The target was a putative endonuclease from Flavobacterium saliperosum.

Target sequence: MKPGFIYIITNKNNTTLYIGVTSNLPKRITEHIEKRFNDSFSARYNLNKLVYYEAFQMIGDAIAREKQLKAGSRAKKMALINGMNPDWKDLYEDIKDVMWF

Starting minibinder sequence: QSELFEEEELEVILDGERVQLRVFKVKDEKLAERFLEIAEKSKNIKEDVVKVLEELGVKLENVENVIVKPSGKPDVPAFVNVILKEQ

The two are predicted to dock like this:
Amino acid sequence: MKPGFIYIITNKNNTTLYIGVTSNLPKRITEHIEKRFNDSFSARYNLNKLVYYEAFQMIGDAIAREKQLKAGSRAKKMALINGMNPDWKDLYEDIKDVMWF
Amino acid sequence: QSELFEEEELEVILDGERVQLRVFKVKDEKLAERFLEIAEKSKNIKEDVVKVLEELGVKLENVENVIVKPSGKPDVPAFVNVILKEQ
């Protein structure tokens, strides 16, 4: 079994959204916070606030979901965020010490 | 019980469904070894993990799955994640 996660990170002002996929969500968000992806879009725009995520038992489904979200409108992404996280809180503290799979 | 483990509850979207996740951060080394041995050797991991948690006074309903992992952290040797299906 190879799990996967899609996630949405943003800047402090909630103006720029980044969609990603990973097999290890806590590690990936830590990497965004530490800007280990030099020259990446997320590092350039200080995108490290986790505002949304979905878990999948199969990473292939997460990859398909990521493509779906990237092809979708900003309004669709905002609807997902508002449905799960209406206060646009940083969700990192909820997940940083959790092992899902 | 706070010396043996800490508990956290999350609602997550898993495979498109909202599920409840109860996370047990196992701090006691002997307890962690017990859970990790179950994960390695048991023929009925879910039932055996639930039994140990119930012995510790944890009340569980509608358990869909359990996951036991070493944490890699010295102060929390293991995590036990219990996925609950809502009725």

All structures, gains, losses and neutral effects described here were computed, not measured.

The first trial combined L14Q and K69Y and was strongly disfavored by the calculation relative to the starting design, which remained the reference. Binder L14, on the first strand, had rested against target A55, F56 and F101, and binder K69, on the third, against target M99. The variant could not be placed reliably on the target. A polar amide may have suited the hydrophobic patch poorly, but neither substitution was tested alone.

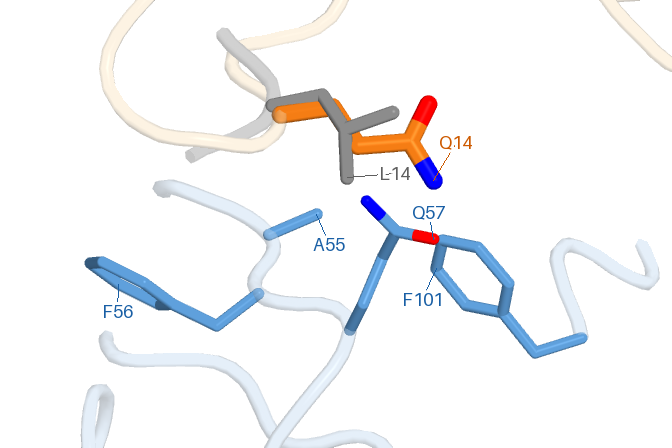
L14Q, overlaid on the earlier pose, with the old side chain gray, the new one orange and target A55, F56, Q57 and F101 blue. The close-ups each come from a single predicted structure, whose polar contacts are dashed; the discussion ignores those that don't recur across predictions.

E8K, on the first strand, was favored by the calculation and became the reference. The glutamate had only grazed target D94, whereas lysine formed a salt bridge with target D97 and hydrogen bonds to the backbone of target E93 and D94. A positive charge probably suited this acidic patch, although binder K73 gave up its own bridge to target D97.

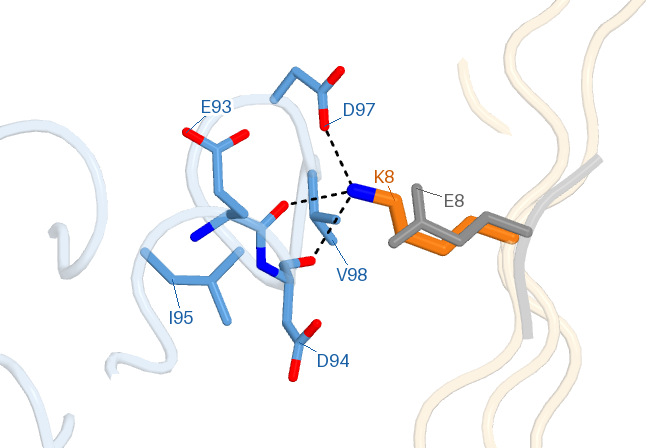
E8K beside target E93, D94 and D97.

R18E, on the second strand, was about neutral in the calculation and was not retained. The arginine had lain against target M84; glutamate found no lasting partner, and binder I13 also lost touch with that methionine. These contacts apparently contributed little.

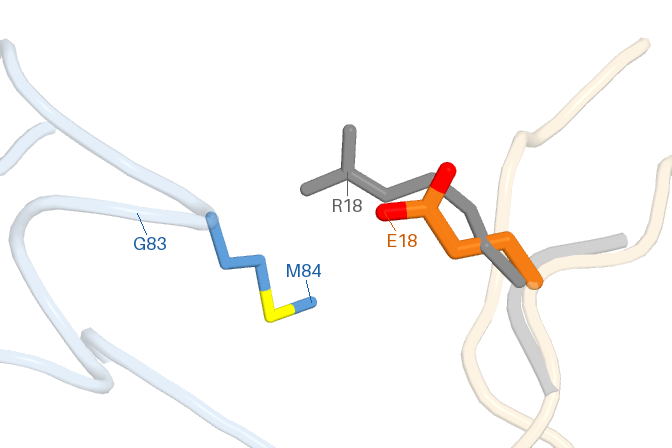
R18E near target G83 and M84.

With K8R and F79M together, the design was about as likely to bind, by the model, and the reference stood. Arginine kept the hydrogen bond to target D94 but not the bridge to target D97, which binder K73 took over. On the fourth strand, phenylalanine had covered target D97, V98 and M99, while methionine reached only M99. The restored bridge may have offset these losses.

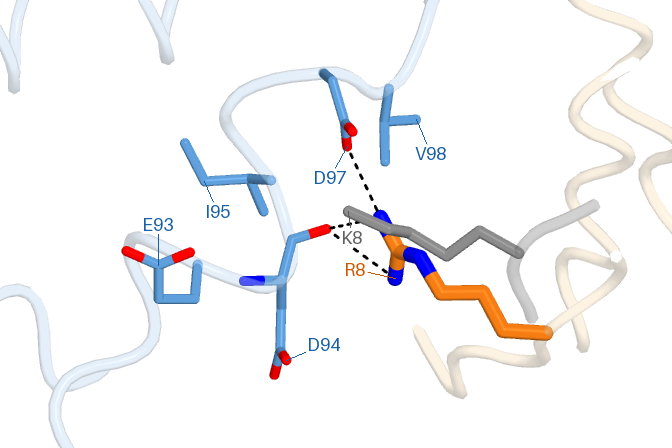
K8R beside target E93, D94 and D97.

The pair L10V and K69R was disfavored by the calculation. Binder L10, on the first strand, had touched target D94 and W100, which the shorter valine no longer held. Arginine at binder position 69 hydrogen-bonded to the backbone of target F101 but left target M99, and the binder's K8 salt bridge disappeared. Lost packing was a plausible cause, though either substitution could have been responsible.

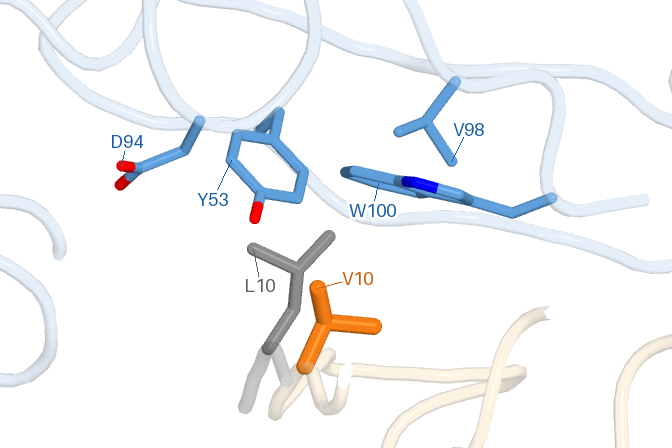
L10V among target Y53, D94, V98 and W100.

I13Q made the design less likely to bind, by the model. Glutamine preserved the first strand's backbone hydrogen bond to target A55 and its contact with target E54, but lost the isoleucine's packing against target Y52 and M84. The binder's K8 bridge was also lost. Backbone pairing therefore seemed to need support from a hydrophobic side chain.

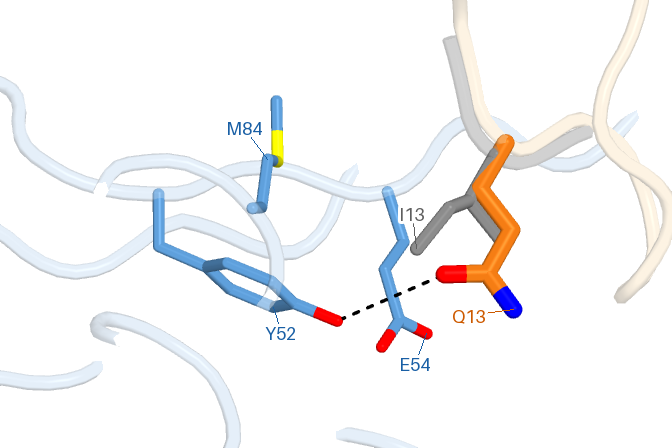
I13Q beside target Y52, E54 and M84.

A trial joining V12L and I13D was strongly disfavored by the calculation. In the reference, binder V12 sat against target Y53 and W100, next to the backbone pairing made by binder I13. The variant yielded no dependable arrangement from which to read new contacts. Aspartate might have been repelled by target E54, or leucine might have crowded its site, but the effects could not be separated.

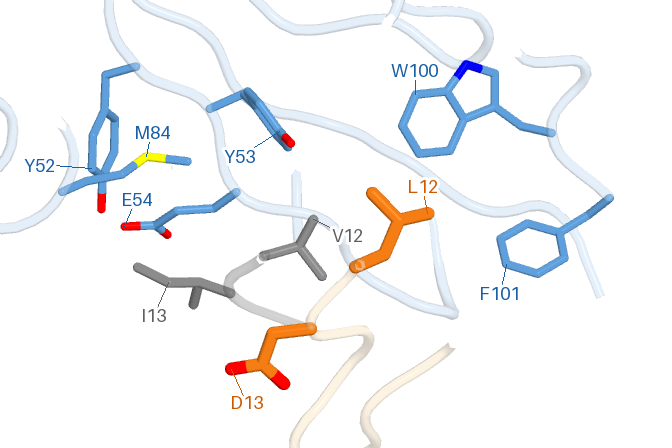
V12L and I13D with target Y52, Y53, E54, M84 and W100.

The calculation disfavored L10Q. Glutamine made a hydrogen bond to the backbone of target D94 in place of the leucine's packing against target D94 and W100. Binder N81 lost its bond to target W100, and the bridge to target D97 passed from binder K8 to K73. As with the earlier valine, the result suggested that this position needed both reach and nonpolar character.

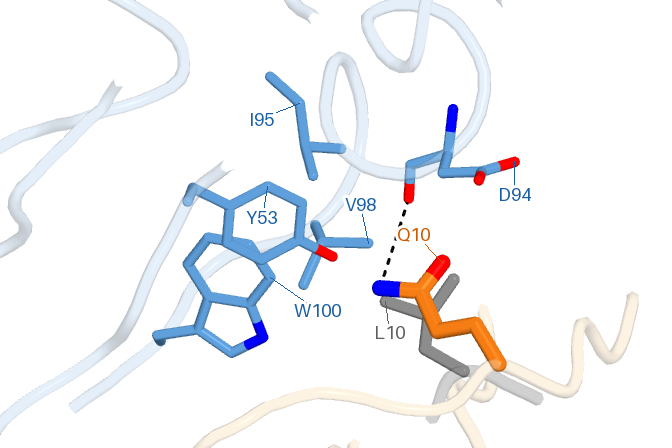
L10Q among target Y53, D94, V98 and W100.

S71A with N81G left the design less likely to bind, by the model. Binder S71, in a loop, had only brushed target M99, but binder N81, on the fourth strand, had hydrogen-bonded to the backbone of target M99 and W100. Neither replacement held a contact, and binder K8 and K25 lost their bridges to target D97. Removal of the amide seemed the likelier cause, although it was not isolated.

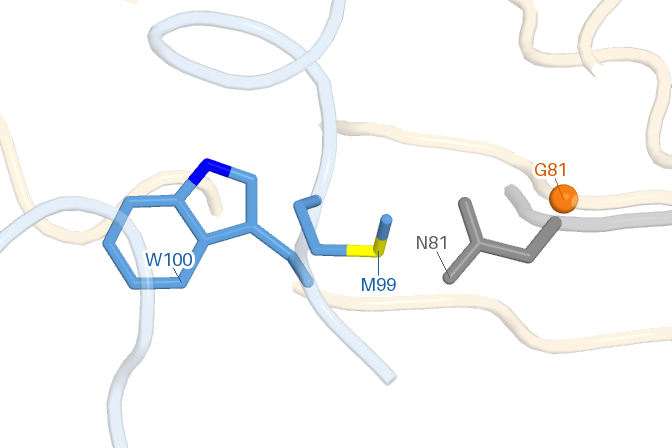
N81G beside target M99 and W100.

L21F, on the second strand, made the design more likely to bind, by the model, and joined E8K in the reference. Leucine had reached only target W100, while phenylalanine lay against both W100 and F101. The broader ring probably made fuller use of the two aromatic side chains at the target's C terminus.

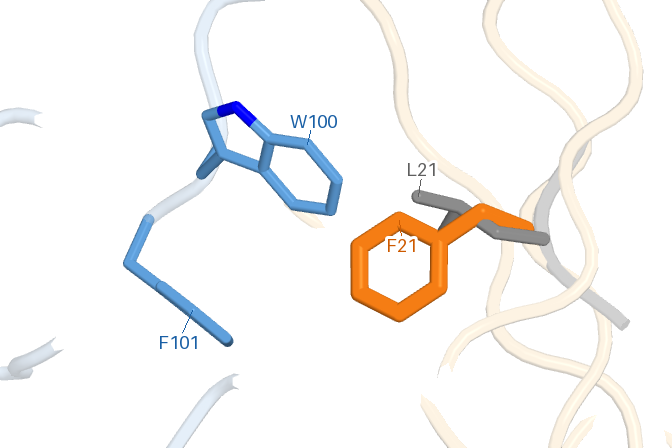
L21F beside target W100 and F101.

Together, K8N and K69W were heavily disfavored by the calculation. The short, neutral asparagine lost the lysine's bonds to target E93, D94 and D97, and the tryptophan touched target M99 but no longer F101. The binder shifted, and its L10, I13 and F21 each shed packing. Lost charge, added bulk or both could have displaced it.

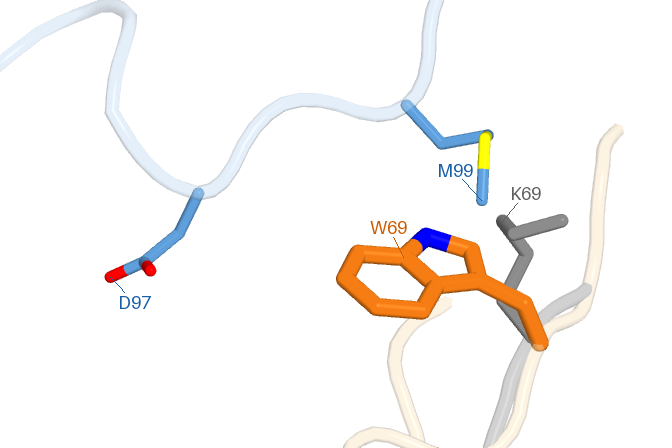
K69W near target D97 and M99, with the old binder overlaid on the new pose.

L14V was disfavored by the calculation. Valine kept contact with target F101 but not with A55 and F56, and binder K8, L10 and K69 lost interactions too. Since both side chains are hydrophobic, the leucine's length and shape probably mattered.

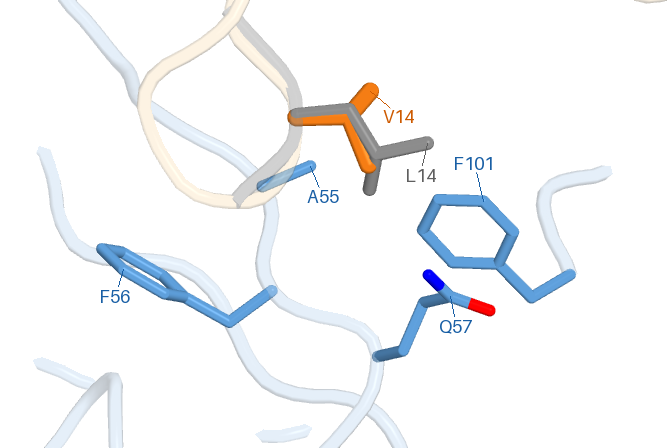
L14V among target A55, F56, Q57 and F101.

Combining P70K and N81D made binding less likely, by the model. Binder position 70, on the third strand, only skimmed target M99 with either residue. Aspartate at binder position 81 lost the hydrogen bonds to the backbone of target M99 and W100, plausibly because a carboxylate cannot donate them as an amide can. Binder K73 again displaced K8 as the partner of target D97. The result echoed the glycine trial, but a role for P70K could not be excluded.

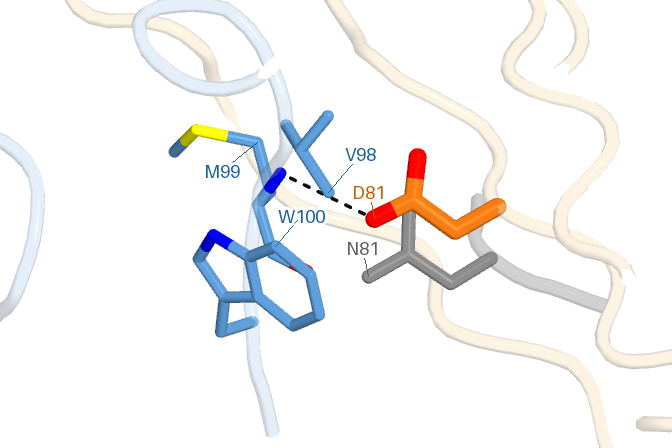
N81D near target V98, M99 and W100.

The substitutions E40K and L84E were favored by the calculation, and both entered the reference. Neither binder position, 40 in the helix or 84 on the fourth strand, had a lasting contact with the target before or after. Binder S71 settled against target M99, but the contacts did not otherwise explain the gain.

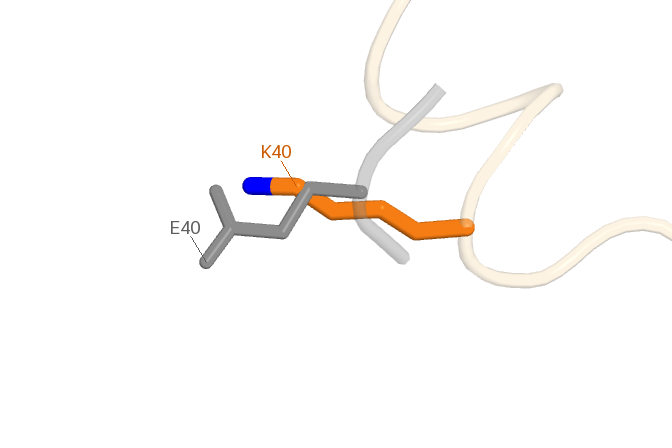
E40K, with no target residue close enough to be drawn.

With I67T, on the third strand, the design was less likely to bind, by the model. Isoleucine had leaned on target F101; the smaller, more polar threonine did not, and binder F21 lost that ring as well. The two binder side chains may have held it cooperatively.

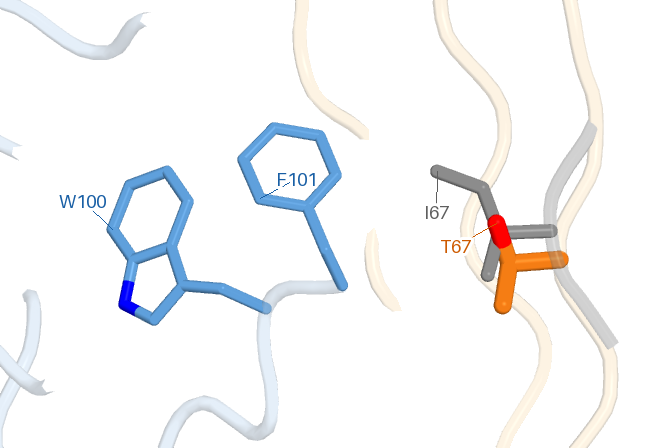
I67T near target W100 and F101.

The calculation disfavored V12M. Methionine retained the valine's contacts with target Y53 and W100 and added target A55, but neighboring binder I13 lost target Y52. The long, flexible side chain may have unsettled a strand that compact valine kept well seated.

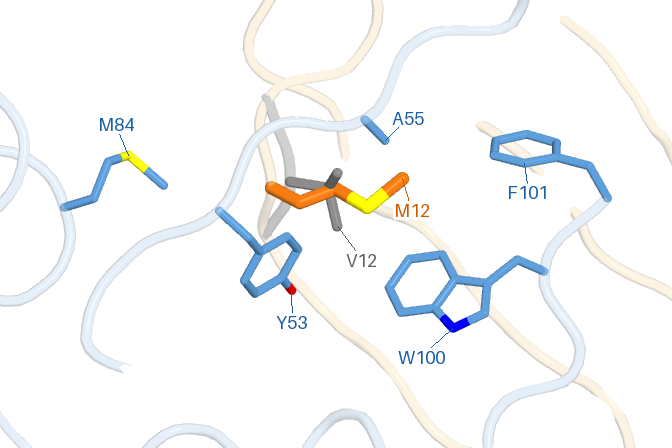
V12M among target Y53, A55 and W100.

K8L lowered the likelihood of binding, by the model. Leucine made only glancing contact with target D94 and V98, where lysine had bonded to the backbone of target D94 and bridged to D97. Binder K25 also lost its bridge to that aspartate. A nonpolar side chain apparently could not replace the positive charge.

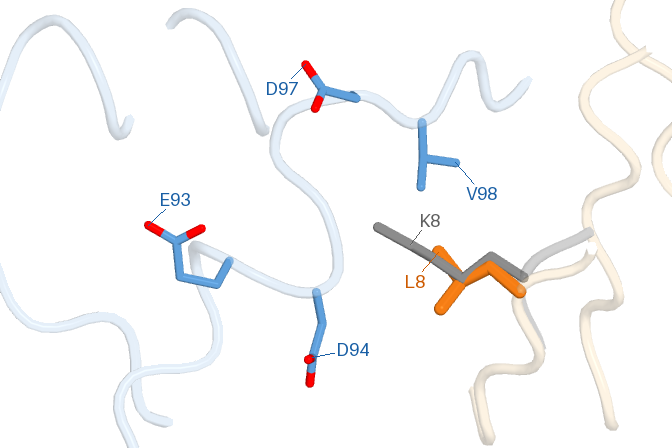
K8L beside target E93, D94, D97 and V98.

The best design carried E8K, L21F, E40K and L84E. By the model, it was far more likely to bind than the starting design, and its interface was predicted with confidence.

Final sequence: QSELFEEKELEVILDGERVQFRVFKVKDEKLAERFLEIAKKSKNIKEDVVKVLEELGVKLENVENVIVKPSGKPDVPAFVNVIEKEQ

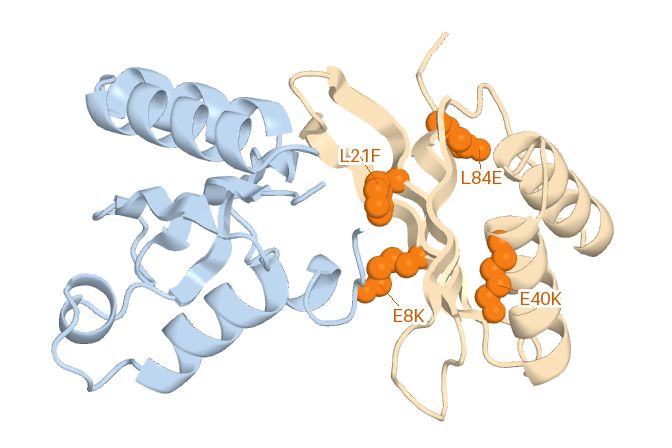
The whole final complex, with the target pale blue, the binder pale orange and the substituted side chains as orange spheres.

Overall, the predictions favored a binder whose first strand paired with the target backbone at A55 and carried closely fitted hydrophobic side chains: leucine at 10 and 14, valine at 12 and isoleucine at 13. They favored a positive charge at binder position 8, facing target E93, D94 and D97. Around target M99, W100 and F101, the preferred binder offered an aromatic ring at 21, isoleucine at 67 and, on the evidence of paired substitutions only, lysine at 69 and a hydrogen-bonding amide at 81. Binder K40 and E84 helped as a pair, for reasons that remained unclear. The changes to avoid, by the model, were polar or shorter residues at the hydrophobic positions, longer side chains at 12, loss of the charge at 8 and, less certainly, bulky aromatics at 69.